Reshaping an antibody against an integron cassette protein

The target is a putative integron gene cassette protein from bacteria: MQNNDGIGLMNDTKWDELRIAMYEYPQTLMWRTKDIENGYISEWDAEWYYHFRPSLNSYKTIEWVEILIDDEQTKQEIIKILKKIHVPGEVEETIIRVYGYAKDKYVDYI

The starting antibody Fv, numbered sequentially along each chain, is: VH: QVQLVQSGAEVKKPGSSVKVSCKASGGTSSKSVVSWVRQAPGQGLEWMGSIFPLSQSTNYAQKFQGRVTITADESTSTAYMELSSLRSEDTAVYYCAREQKKTGEHWGQGTLVTVSS VL: DIQMTQSPSSVSASVGDRVTITCRASQGIIIFLNWYQQKPGKAPKLLIYAIDKLESGVPSRFSGSGSGTDFTLTISSLQPEDFATYYCQQSYDEPTFGQGTKVEIK

Predicted starting complex, target first:
């Protein structure tokens, strides 16, 4: 897979699926976003149902979303969910990052 | 069980501001979200905004942007909604609601705000 | 803004009746549809979230269904405590409520 700076890796359907899956997960998971246009990183938020939405925070501006994972069982469950949606991203020690855009690097599917 | 107790009814003049409080008791979660909804007499429900208290992240309805401020003090488990530049059409019962995965969604008793000259 | 239109505005029914309330969104809202019950002088109470999931403690006679823009709340056998006003709410975008449906005793 070839990735160029500014090339979109997600579409609105996949963002909606991620939003729904995170909302439906029994534990409340925190998230934050990085804006592709200005590089701003948002504060951590726990509200997927009312705050992670397309109109005011257009999915098109999301360079990545980070999901805070606070235990190994939760991490494995979230990885399974994200694999089912088939999202590009990285799994790190305490976060999972899902990319809306690739910037100067290869981004593989989780 | 989570309970939300709101501040008492208020009578206000046009052009002034009102600040309604919403105190939670009974084991609230730090990851819960507080929303504010109002209802004018004989009318339906209108969402005003919400806050994630841990980070103070807010989201406001476009209609109220610039007039509403929602804040939270986690040390007292209290959220606040302040509405400025009051008009007669702001006369309503103002509700807070708190969502928690383990205990569900809980609502305060409502606070009547009357705006009259 | 996503407009929510409920039908009917009111319904007159007897205990034991099946009551159906519909809600139409001005655009697709995926699963982000809730139903609330409100009795006079009381705060709203969440009954159903995500189209068809019952909130804890809500009787099984309440059910939700629908997709896209068309949604339904059903009370399979109306009980005396079910006389109230019912609201749908979408939260796909900025939350908005339907205008309400009053269920009254016949």
């Amino acid at each position: 897979m070839q990735n160029n700076d500014g090339i979109g890796l997600m579409n609105d359907t996949k963002w909606d699926e991620l939003r729904i899956a995170m909302y439906e997960y029994p534990q409340t998971l925190m998230w934050r976003t990085k804006d592709i246009e200005n590089g701003y990183i948002s504060e951590w938020d726990a509200e997927w149902y009312y705050h992670f939405r397309p109109s005011l925070n257009s999915y098109k501006t999301i360079e990545w979303v980070e999901i805070l994972i606070d235990d190994e069982q939760t991490k494995q469950e979230i990885i399974k969910i994200l694999k089912k949606i088939h999202v590009p991203g990285e799994v790190e020690e305490t976060i999972i990052r899902v990319y809306g855009y690739a910037k100067d690097k290869y981004v593989d599917y989780i | 069980q989570v309970q939300l107790v709101q501040s008492g009814a208020e009578v206000k003049k046009p052009g002034s501001s009102v600040k309604v409080s919403c105190k939670a008791s009974g084991g609230t979660s730090s990851k819960s979200v507080v929303s504010w909804v109002r209802q004018a007499p004989g009318q339906g429900l209108e969402w005003m905004g919400s806050i994630f208290p841990l980070s103070q992240s807010t989201n406001y309805a476009q209609k109220f942007q610039g007039r509403v401020t929602i804040t939270a003090d986690e040390s007292t488990s209290t959220a606040y909604m302040e509405l400025s530049s009051l008009r007669s059409e702001d006369t309503a019962v103002y509700y807070c609601a708190r969502e928690q995965k383990k205990t569900g969604e809980h609502w305060g008793q409502g606070t009547l705000v009357t705006v009259s000259s | 803004d996503i407009q929510m239109t409920q039908s009917p505005s009111s319904v007159s029914a007897s205990v034991g009746d099946r009551v159906t309330i519909t809600c139409r969104a001005s655009q697709g809202i995926i699963i982000f549809l809730n139903w609330y019950q409100q009795k006079p002088g009381k705060a709203p109470k969440l009954l159903i979230y995500a189209i068809d999931k019952l909130e804890s403690g809500v009787p099984s006679r309440f059910s939700g269904s629908g997709s896209g823009t068309d949604f339904t709340l059903t009370i399979s056998s109306l009980q005396p405590e079910d006389f109230a006003t019912y609201y749908c709410q979408q939260s796909y975008d900025e939350p908005t409520f339907g205008q309400g449906t009053k269920v009254e005793i016949k």

All structures and binding changes here come from a computer model's assessment of predicted interfaces, not from measurements.

What happens with heavy S50A and light F32Y/Y49F/Q89L? Heavy S50 and light Q89 hydrogen-bond to the target's H51 and Y50, respectively. Light F32 rests against target R19, I20 and Y49, while light Y49 grazes target Y23. Predicted affinity falls sharply, and the model cannot place the antibody reliably. Removing hydrogen-bonding groups from both chains may be responsible, but no replacement can be singled out.

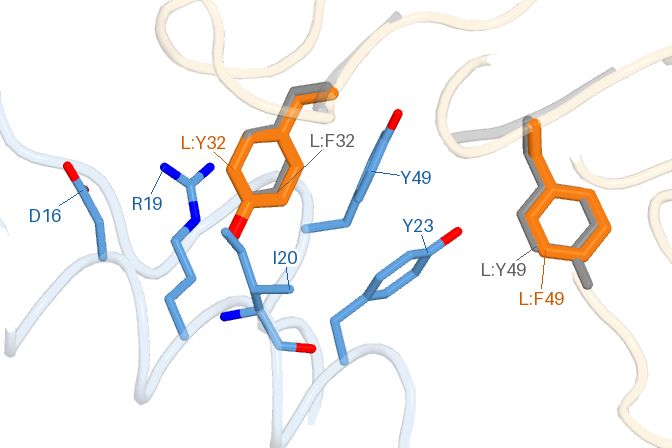
Light F32Y/Y49F overlaid on the earlier pose near target R19, I20, Y23 and Y49, with old side chains gray, new ones orange and target residues blue. Only one of the repeated predictions is pictured each time, with dashes for its possible hydrogen bonds; the text goes by what most predictions agree on, which may be fewer bonds.

How about heavy K31R/S57T with light I30L? Heavy K31, in CDR-H1, touches target T28 and hydrogen-bonds to its backbone. Heavy S57 bonds to target D45, and light I30 touches target D16. The combination is expected to help and becomes the best design so far. Heavy R31 keeps the backbone bond, reaches target M30 and forms a salt bridge with target D70. Light L30 adds target I20, whereas heavy T57 loses the D45 bond. Arginine's longer reach is a plausible source of the gain, though it is not tested alone.

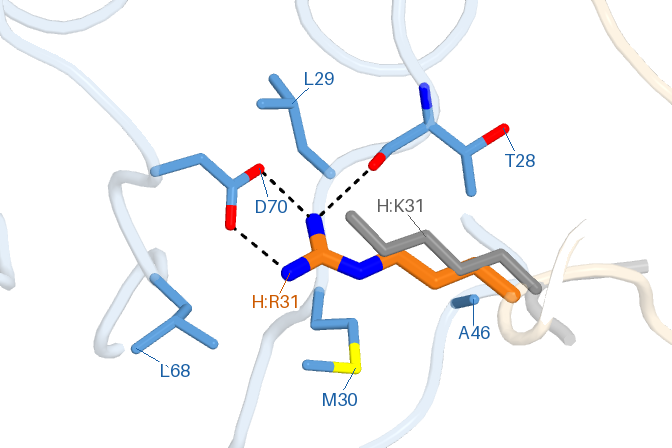
Heavy K31R beside target T28, M30 and D70.

Can leucine stand in for a CDR-L3 tyrosine, as in light Y92L? The tyrosine lies against target P54 and bonds through its backbone to target R19. Predicted affinity falls, so the tyrosine stays. Leucine only brushes target R19 and R53, suggesting that it covers this surface less well than a broad ring.

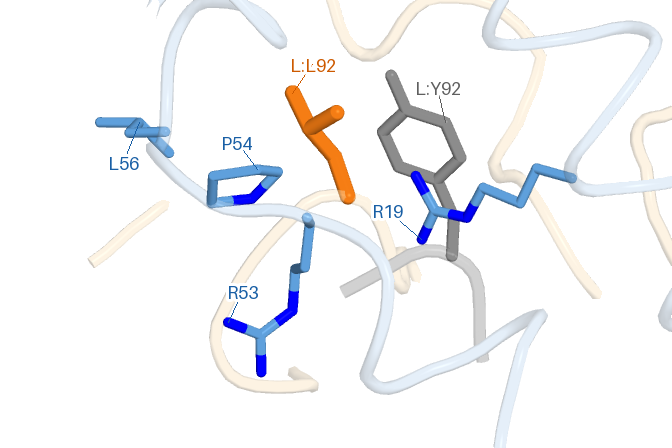
Light Y92L near target R19, R53 and P54.

What does one extra methylene do in heavy V33I? This CDR-H1 valine sits against A46 and E47 in a target loop. Predicted affinity rises, and the replacement is carried forward. Isoleucine touches the same residues, so the contacts alone don't explain the gain. It may simply fill the space more snugly.

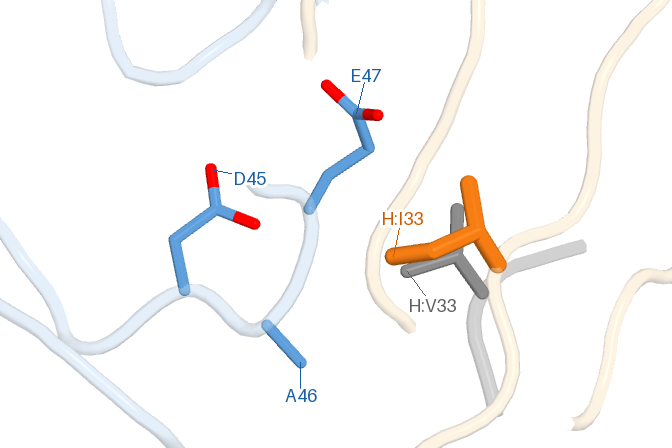
Heavy V33I against target A46 and E47.

What comes of heavy R31K/F52V/S55T with light L30A? Heavy R31 holds target T28, M30 and D70, and heavy F52, in CDR-H2, covers target M30, W44, D45 and A46. Heavy S55 bonds to the target's W44 backbone, while light L30 touches target D16 and I20. This variant is expected to hurt badly and is dropped. Heavy T55 keeps its bond, but the lysine loses both the salt bridge and the backbone bond, and the valine and alanine hardly reach the target. Shrinking several side chains together probably leaves the interface underfilled.

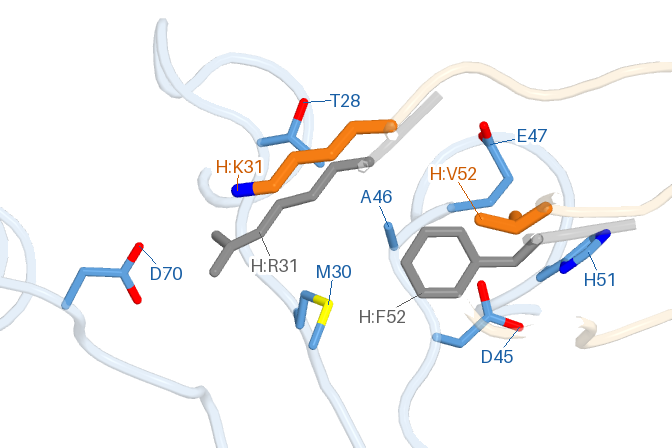
Heavy R31K/F52V near target T28, M30, D45, A46 and D70.

How does light Y92L fare now that heavy I33 is in place? Here the tyrosine leans on target R19 as well as bonding to it through the backbone. Predicted affinity drops steeply, and the tyrosine is retained. Leucine preserves the backbone bond but loses the packing, which again points to the ring as the useful feature.

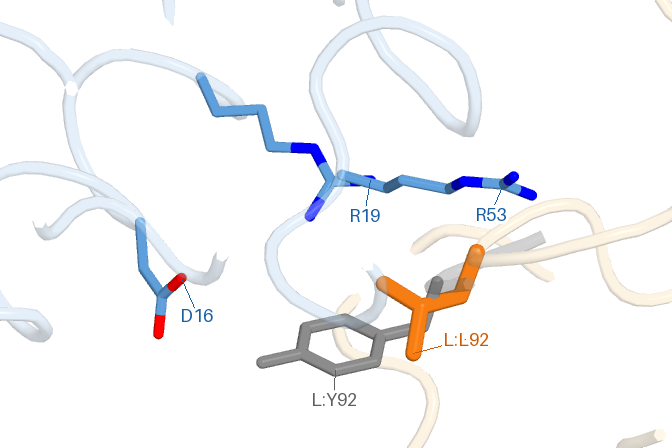
Light Y92L near target D16, R19 and R53.

What if heavy N59K/E99L joins light F32M/S91I? Heavy N59 touches target Y50 and H51, while heavy E99, in CDR-H3, has no lasting partner. Light F32 covers target R19, I20 and Y49, and light S91 also meets that tyrosine. The set is expected to help, making it the best design so far. Light I91 now spans target Y49 and Y50, and light M32 keeps the phenylalanine's partners. Heavy K59 retains target H51, and heavy L99 skims target Y23. More nonpolar contact with the tyrosines could contribute, as could removing a glutamate that started out near the target's negatively charged E47.

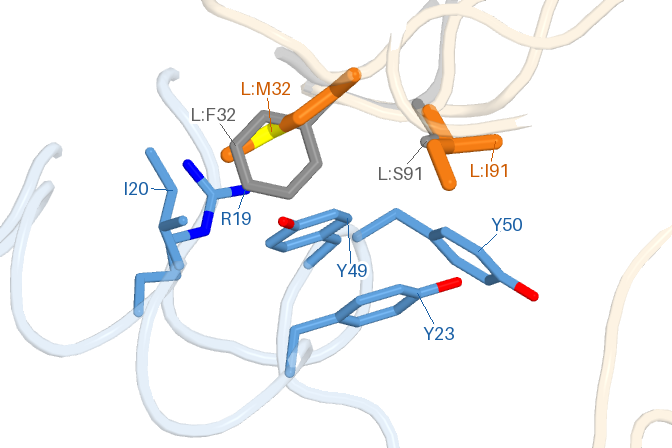
Light F32M/S91I near target R19, I20, Y49 and Y50.

What about restoring some starting residues through heavy R31K/I33V and light L30I/M32F? Heavy R31 engages target T28, M30 and D70, and heavy I33 meets target A46 and E47. On the target's helix, light L30 touches D16 and light M32 touches R19 and I20, along with nearby Y49. Predicted affinity falls, and the reversions are discarded. The light chain gains contacts with target I20 and Y23, but the heavy replacements lose target M30, D70 and A46. Those losses seem to weigh more, consistent with the earlier preference for isoleucine at heavy 33.

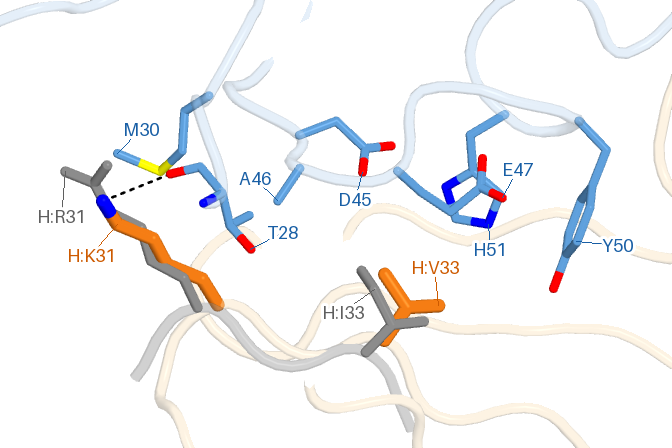
Heavy R31K/I33V near target T28, M30, A46 and E47.

Where does heavy S50K/K59S/L99F with light D93N lead? Heavy S50 bonds to target H51, heavy K59 rests against it, heavy L99 grazes target Y23, and light D93 bonds to target S55. These replacements are expected to hurt severely and are left behind. The antibody settles differently, pulling heavy R31 off target T28 and M30. Heavy F99 finds target Y50 and light N93 bonds to target R53, but heavy S59 has no regular partner. Heavy K50 lands near that same positively charged R53, so repulsion may be part of the cost.

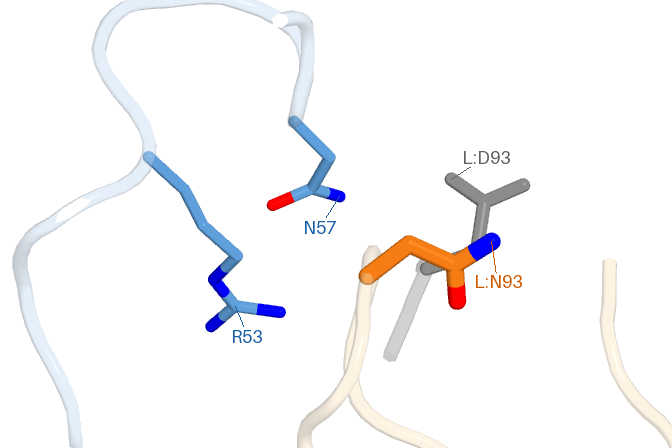
Light D93N near target R53 and N57, with the old binder overlaid on the new pose.

Does an aromatic ring make a difference in heavy K59F? The CDR-H2 lysine lies against target H51. Predicted affinity is essentially unchanged, and the lysine stays. Phenylalanine touches the same histidine, while heavy T57 loses a bond to the target's W44 backbone. The positive charge appears dispensable here, with either side chain supplying a contact surface.

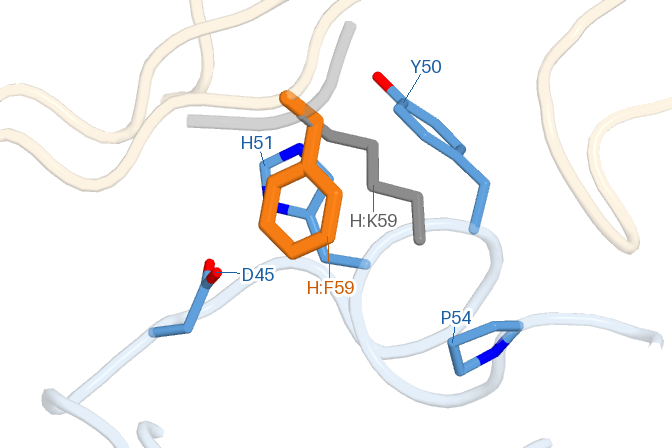
Heavy K59F beside target H51.

What is the effect of heavy T57S, a return to the starting residue? The threonine touches target D45 and bonds to the target's W44 backbone. Predicted affinity rises, giving a new best design so far. Serine both touches and hydrogen-bonds to target D45, and heavy K101 gains contact with target P26. Without the methyl group, the hydroxyl may aim more easily at the aspartate. Threonine was probably a passenger in the combination that introduced it.

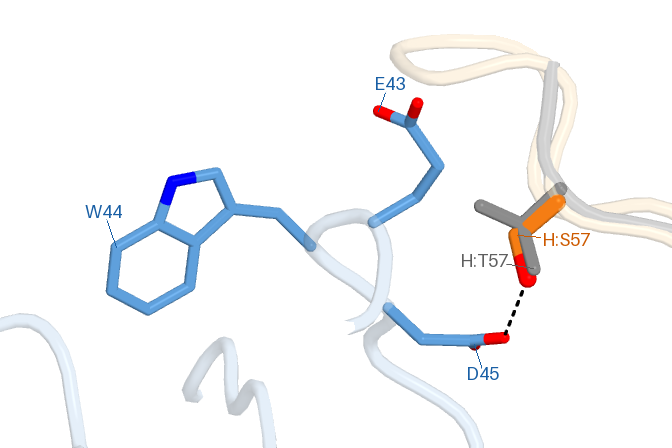
Heavy T57S beside target W44 and D45.

How do heavy F52L/K59N and light I91S work together? Heavy F52 spreads across target M30, W44, D45 and A46, heavy K59 touches target H51, and light I91 meets target Y49 and Y50. Predicted affinity falls a long way, so none is kept. The asparagine and serine retain their predecessors' partners, but leucine loses target W44, and heavy I33 loses target A46. As with valine earlier, the missing ring at heavy 52 is a suspect, though neither variant isolates it.

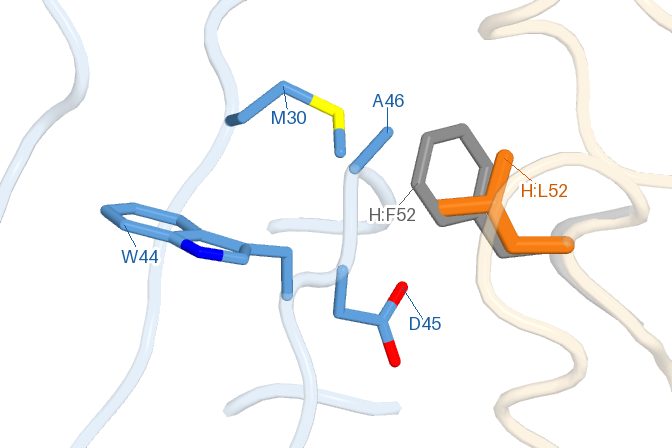
Heavy F52L near target M30, W44, D45 and A46.

What follows from heavy R31S with light L30H/M32V? The arginine ties together target T28, M30 and D70. In CDR-L1, light L30 touches target D16, and light M32 covers target R19, I20 and Y49. The variant is expected to hurt greatly and is set aside. The antibody changes position, with light H30 moving to target D12 and Y59. Heavy S31 only bonds to target T28, and light V32 keeps only target Y49. Shorter side chains on both chains may no longer hold the original orientation.

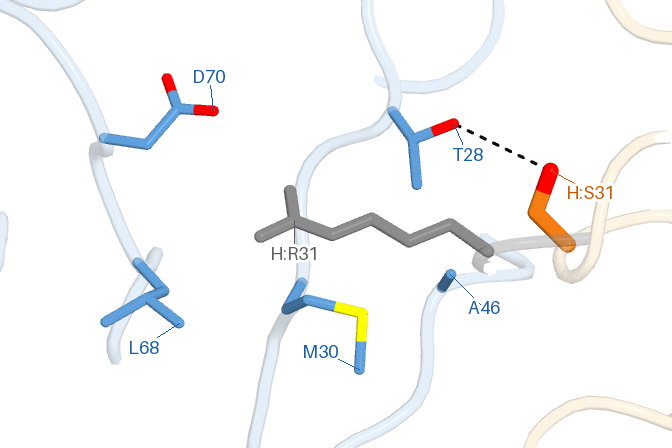
Heavy R31S near target T28, M30 and D70.

Is the CDR-L3 proline interchangeable with isoleucine, as in light P95I? It sits against target Y50. Predicted affinity plunges, and proline remains. Isoleucine leaves that tyrosine and just brushes target R53. The antibody also reorients, and heavy R31 loses target T28 and M30. Because proline restricts the backbone, it may set the loop's shape as well as provide a contact.

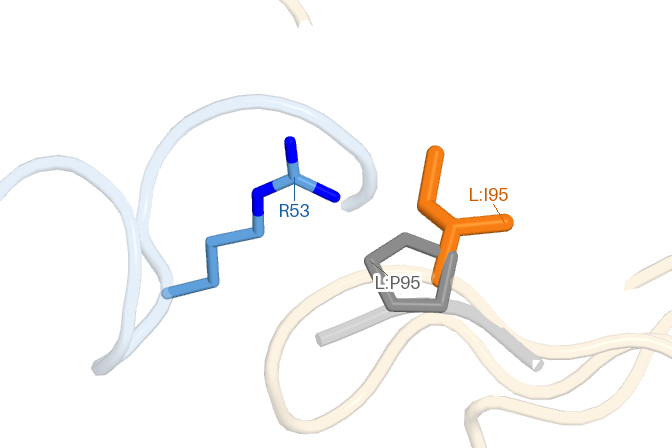
Light P95I near target R53, with the old binder overlaid on the new pose.

What does heavy R31L/I33V/L99I do? Heavy R31 binds target T28, M30 and D70, heavy I33 touches target A46 and E47, and heavy L99 skims target Y23. It is expected to hurt heavily and is not adopted. No trustworthy arrangement emerges, so there are no new contacts to interpret. Leucine cannot make arginine's salt bridge, however, and valine undoes an earlier predicted gain.

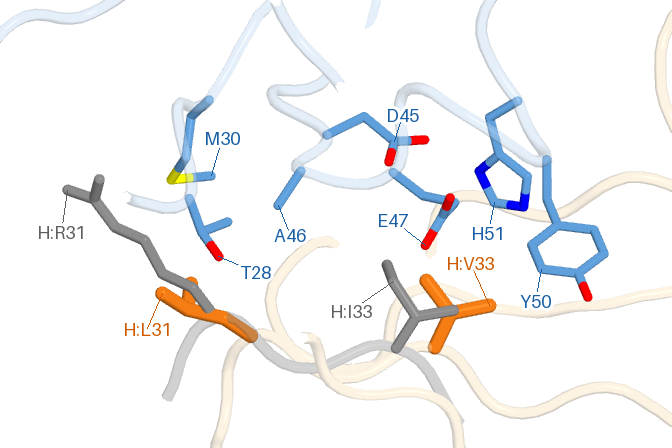
Heavy R31L/I33V near target T28, M30, A46 and E47.

And heavy R31N/S35L with light E94P? Heavy R31 reaches target T28, M30 and D70, while heavy S35 and light E94 make only glancing contact with target Y50. Predicted affinity falls sharply, leaving the best design so far unchanged. Heavy L35 presses against target Y50 and light P94 grazes target R53 and S55, but heavy N31 merely touches target T28. The new packing apparently does not offset the losses, which include the salt bridge.

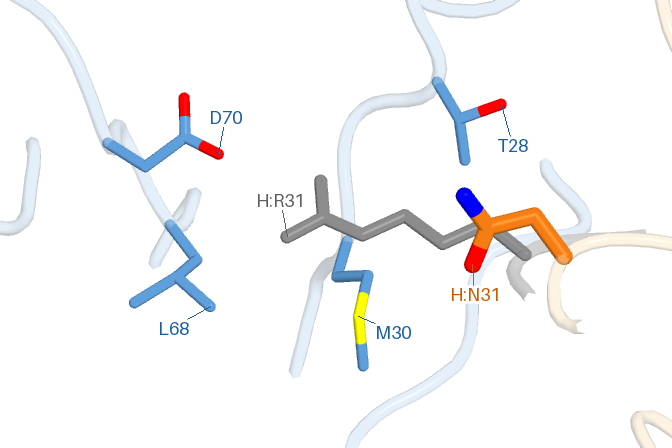
Heavy R31N near target T28, M30 and D70.

Can a large ring do the arginine's job in heavy R31F? The arginine combines contact with target T28 and M30, a bond to T28's backbone and the bridge to target D70. On its own, this replacement is expected to hurt badly, so arginine stays. Phenylalanine touches target T28, M30 and A46 but can make neither polar interaction. The antibody moves, and heavy S50 loses its bond to target H51. Bulk alone seems insufficient, and since the lysine variants also missed D70, the position probably needs charge and reach together.

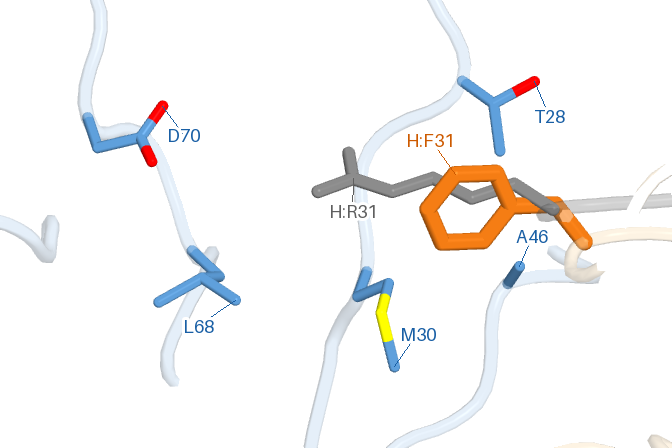
Heavy R31F near target T28, M30, A46 and D70.

The best design overall carries heavy K31R/V33I/N59K/E99L and light I30L/F32M/S91I. Its interface is confidently modelled, and its predicted affinity is far above that of the start: VH: QVQLVQSGAEVKKPGSSVKVSCKASGGTSSRSIVSWVRQAPGQGLEWMGSIFPLSQSTKYAQKFQGRVTITADESTSTAYMELSSLRSEDTAVYYCARLQKKTGEHWGQGTLVTVSS VL: DIQMTQSPSSVSASVGDRVTITCRASQGILIMLNWYQQKPGKAPKLLIYAIDKLESGVPSRFSGSGSGTDFTLTISSLQPEDFATYYCQQIYDEPTFGQGTKVEIK

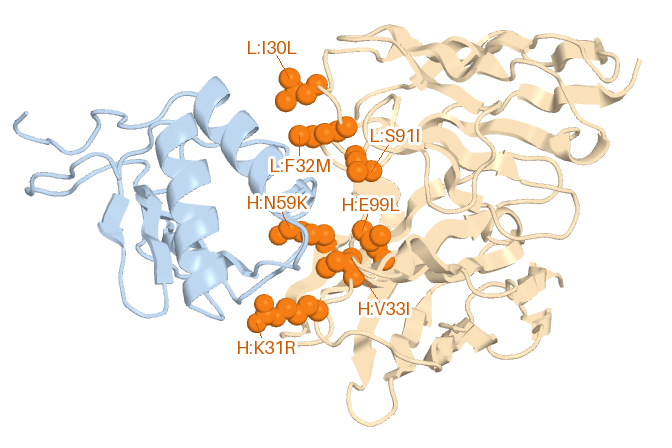
The final complex, with the target pale blue, the binder pale orange and side chains that differ from the start as orange spheres.

On the heavy chain, the predictions favor arginine at 31 to link target T28, M30 and D70, isoleucine at 33 against target A46 and E47, and serine at 57 to bond with target D45. With less direct evidence, they favor phenylalanine at heavy 52 over target M30 and W44, and serine at heavy 50 beside target H51. Heavy 59 accepts either lysine or phenylalanine.

On the light chain, they favor tyrosine at 92 beside target R19 and proline at 95 against target Y50. Nonpolar residues at light 30, 32 and 91 appear to suit the target's helix and its Y49 and Y50, although these were only changed in groups. The predictions argue against giving up the D70 salt bridge, trading the rings at heavy 52 or light 92 for smaller side chains, replacing light P95, and probably putting a positive charge at heavy 50 near the target's R53.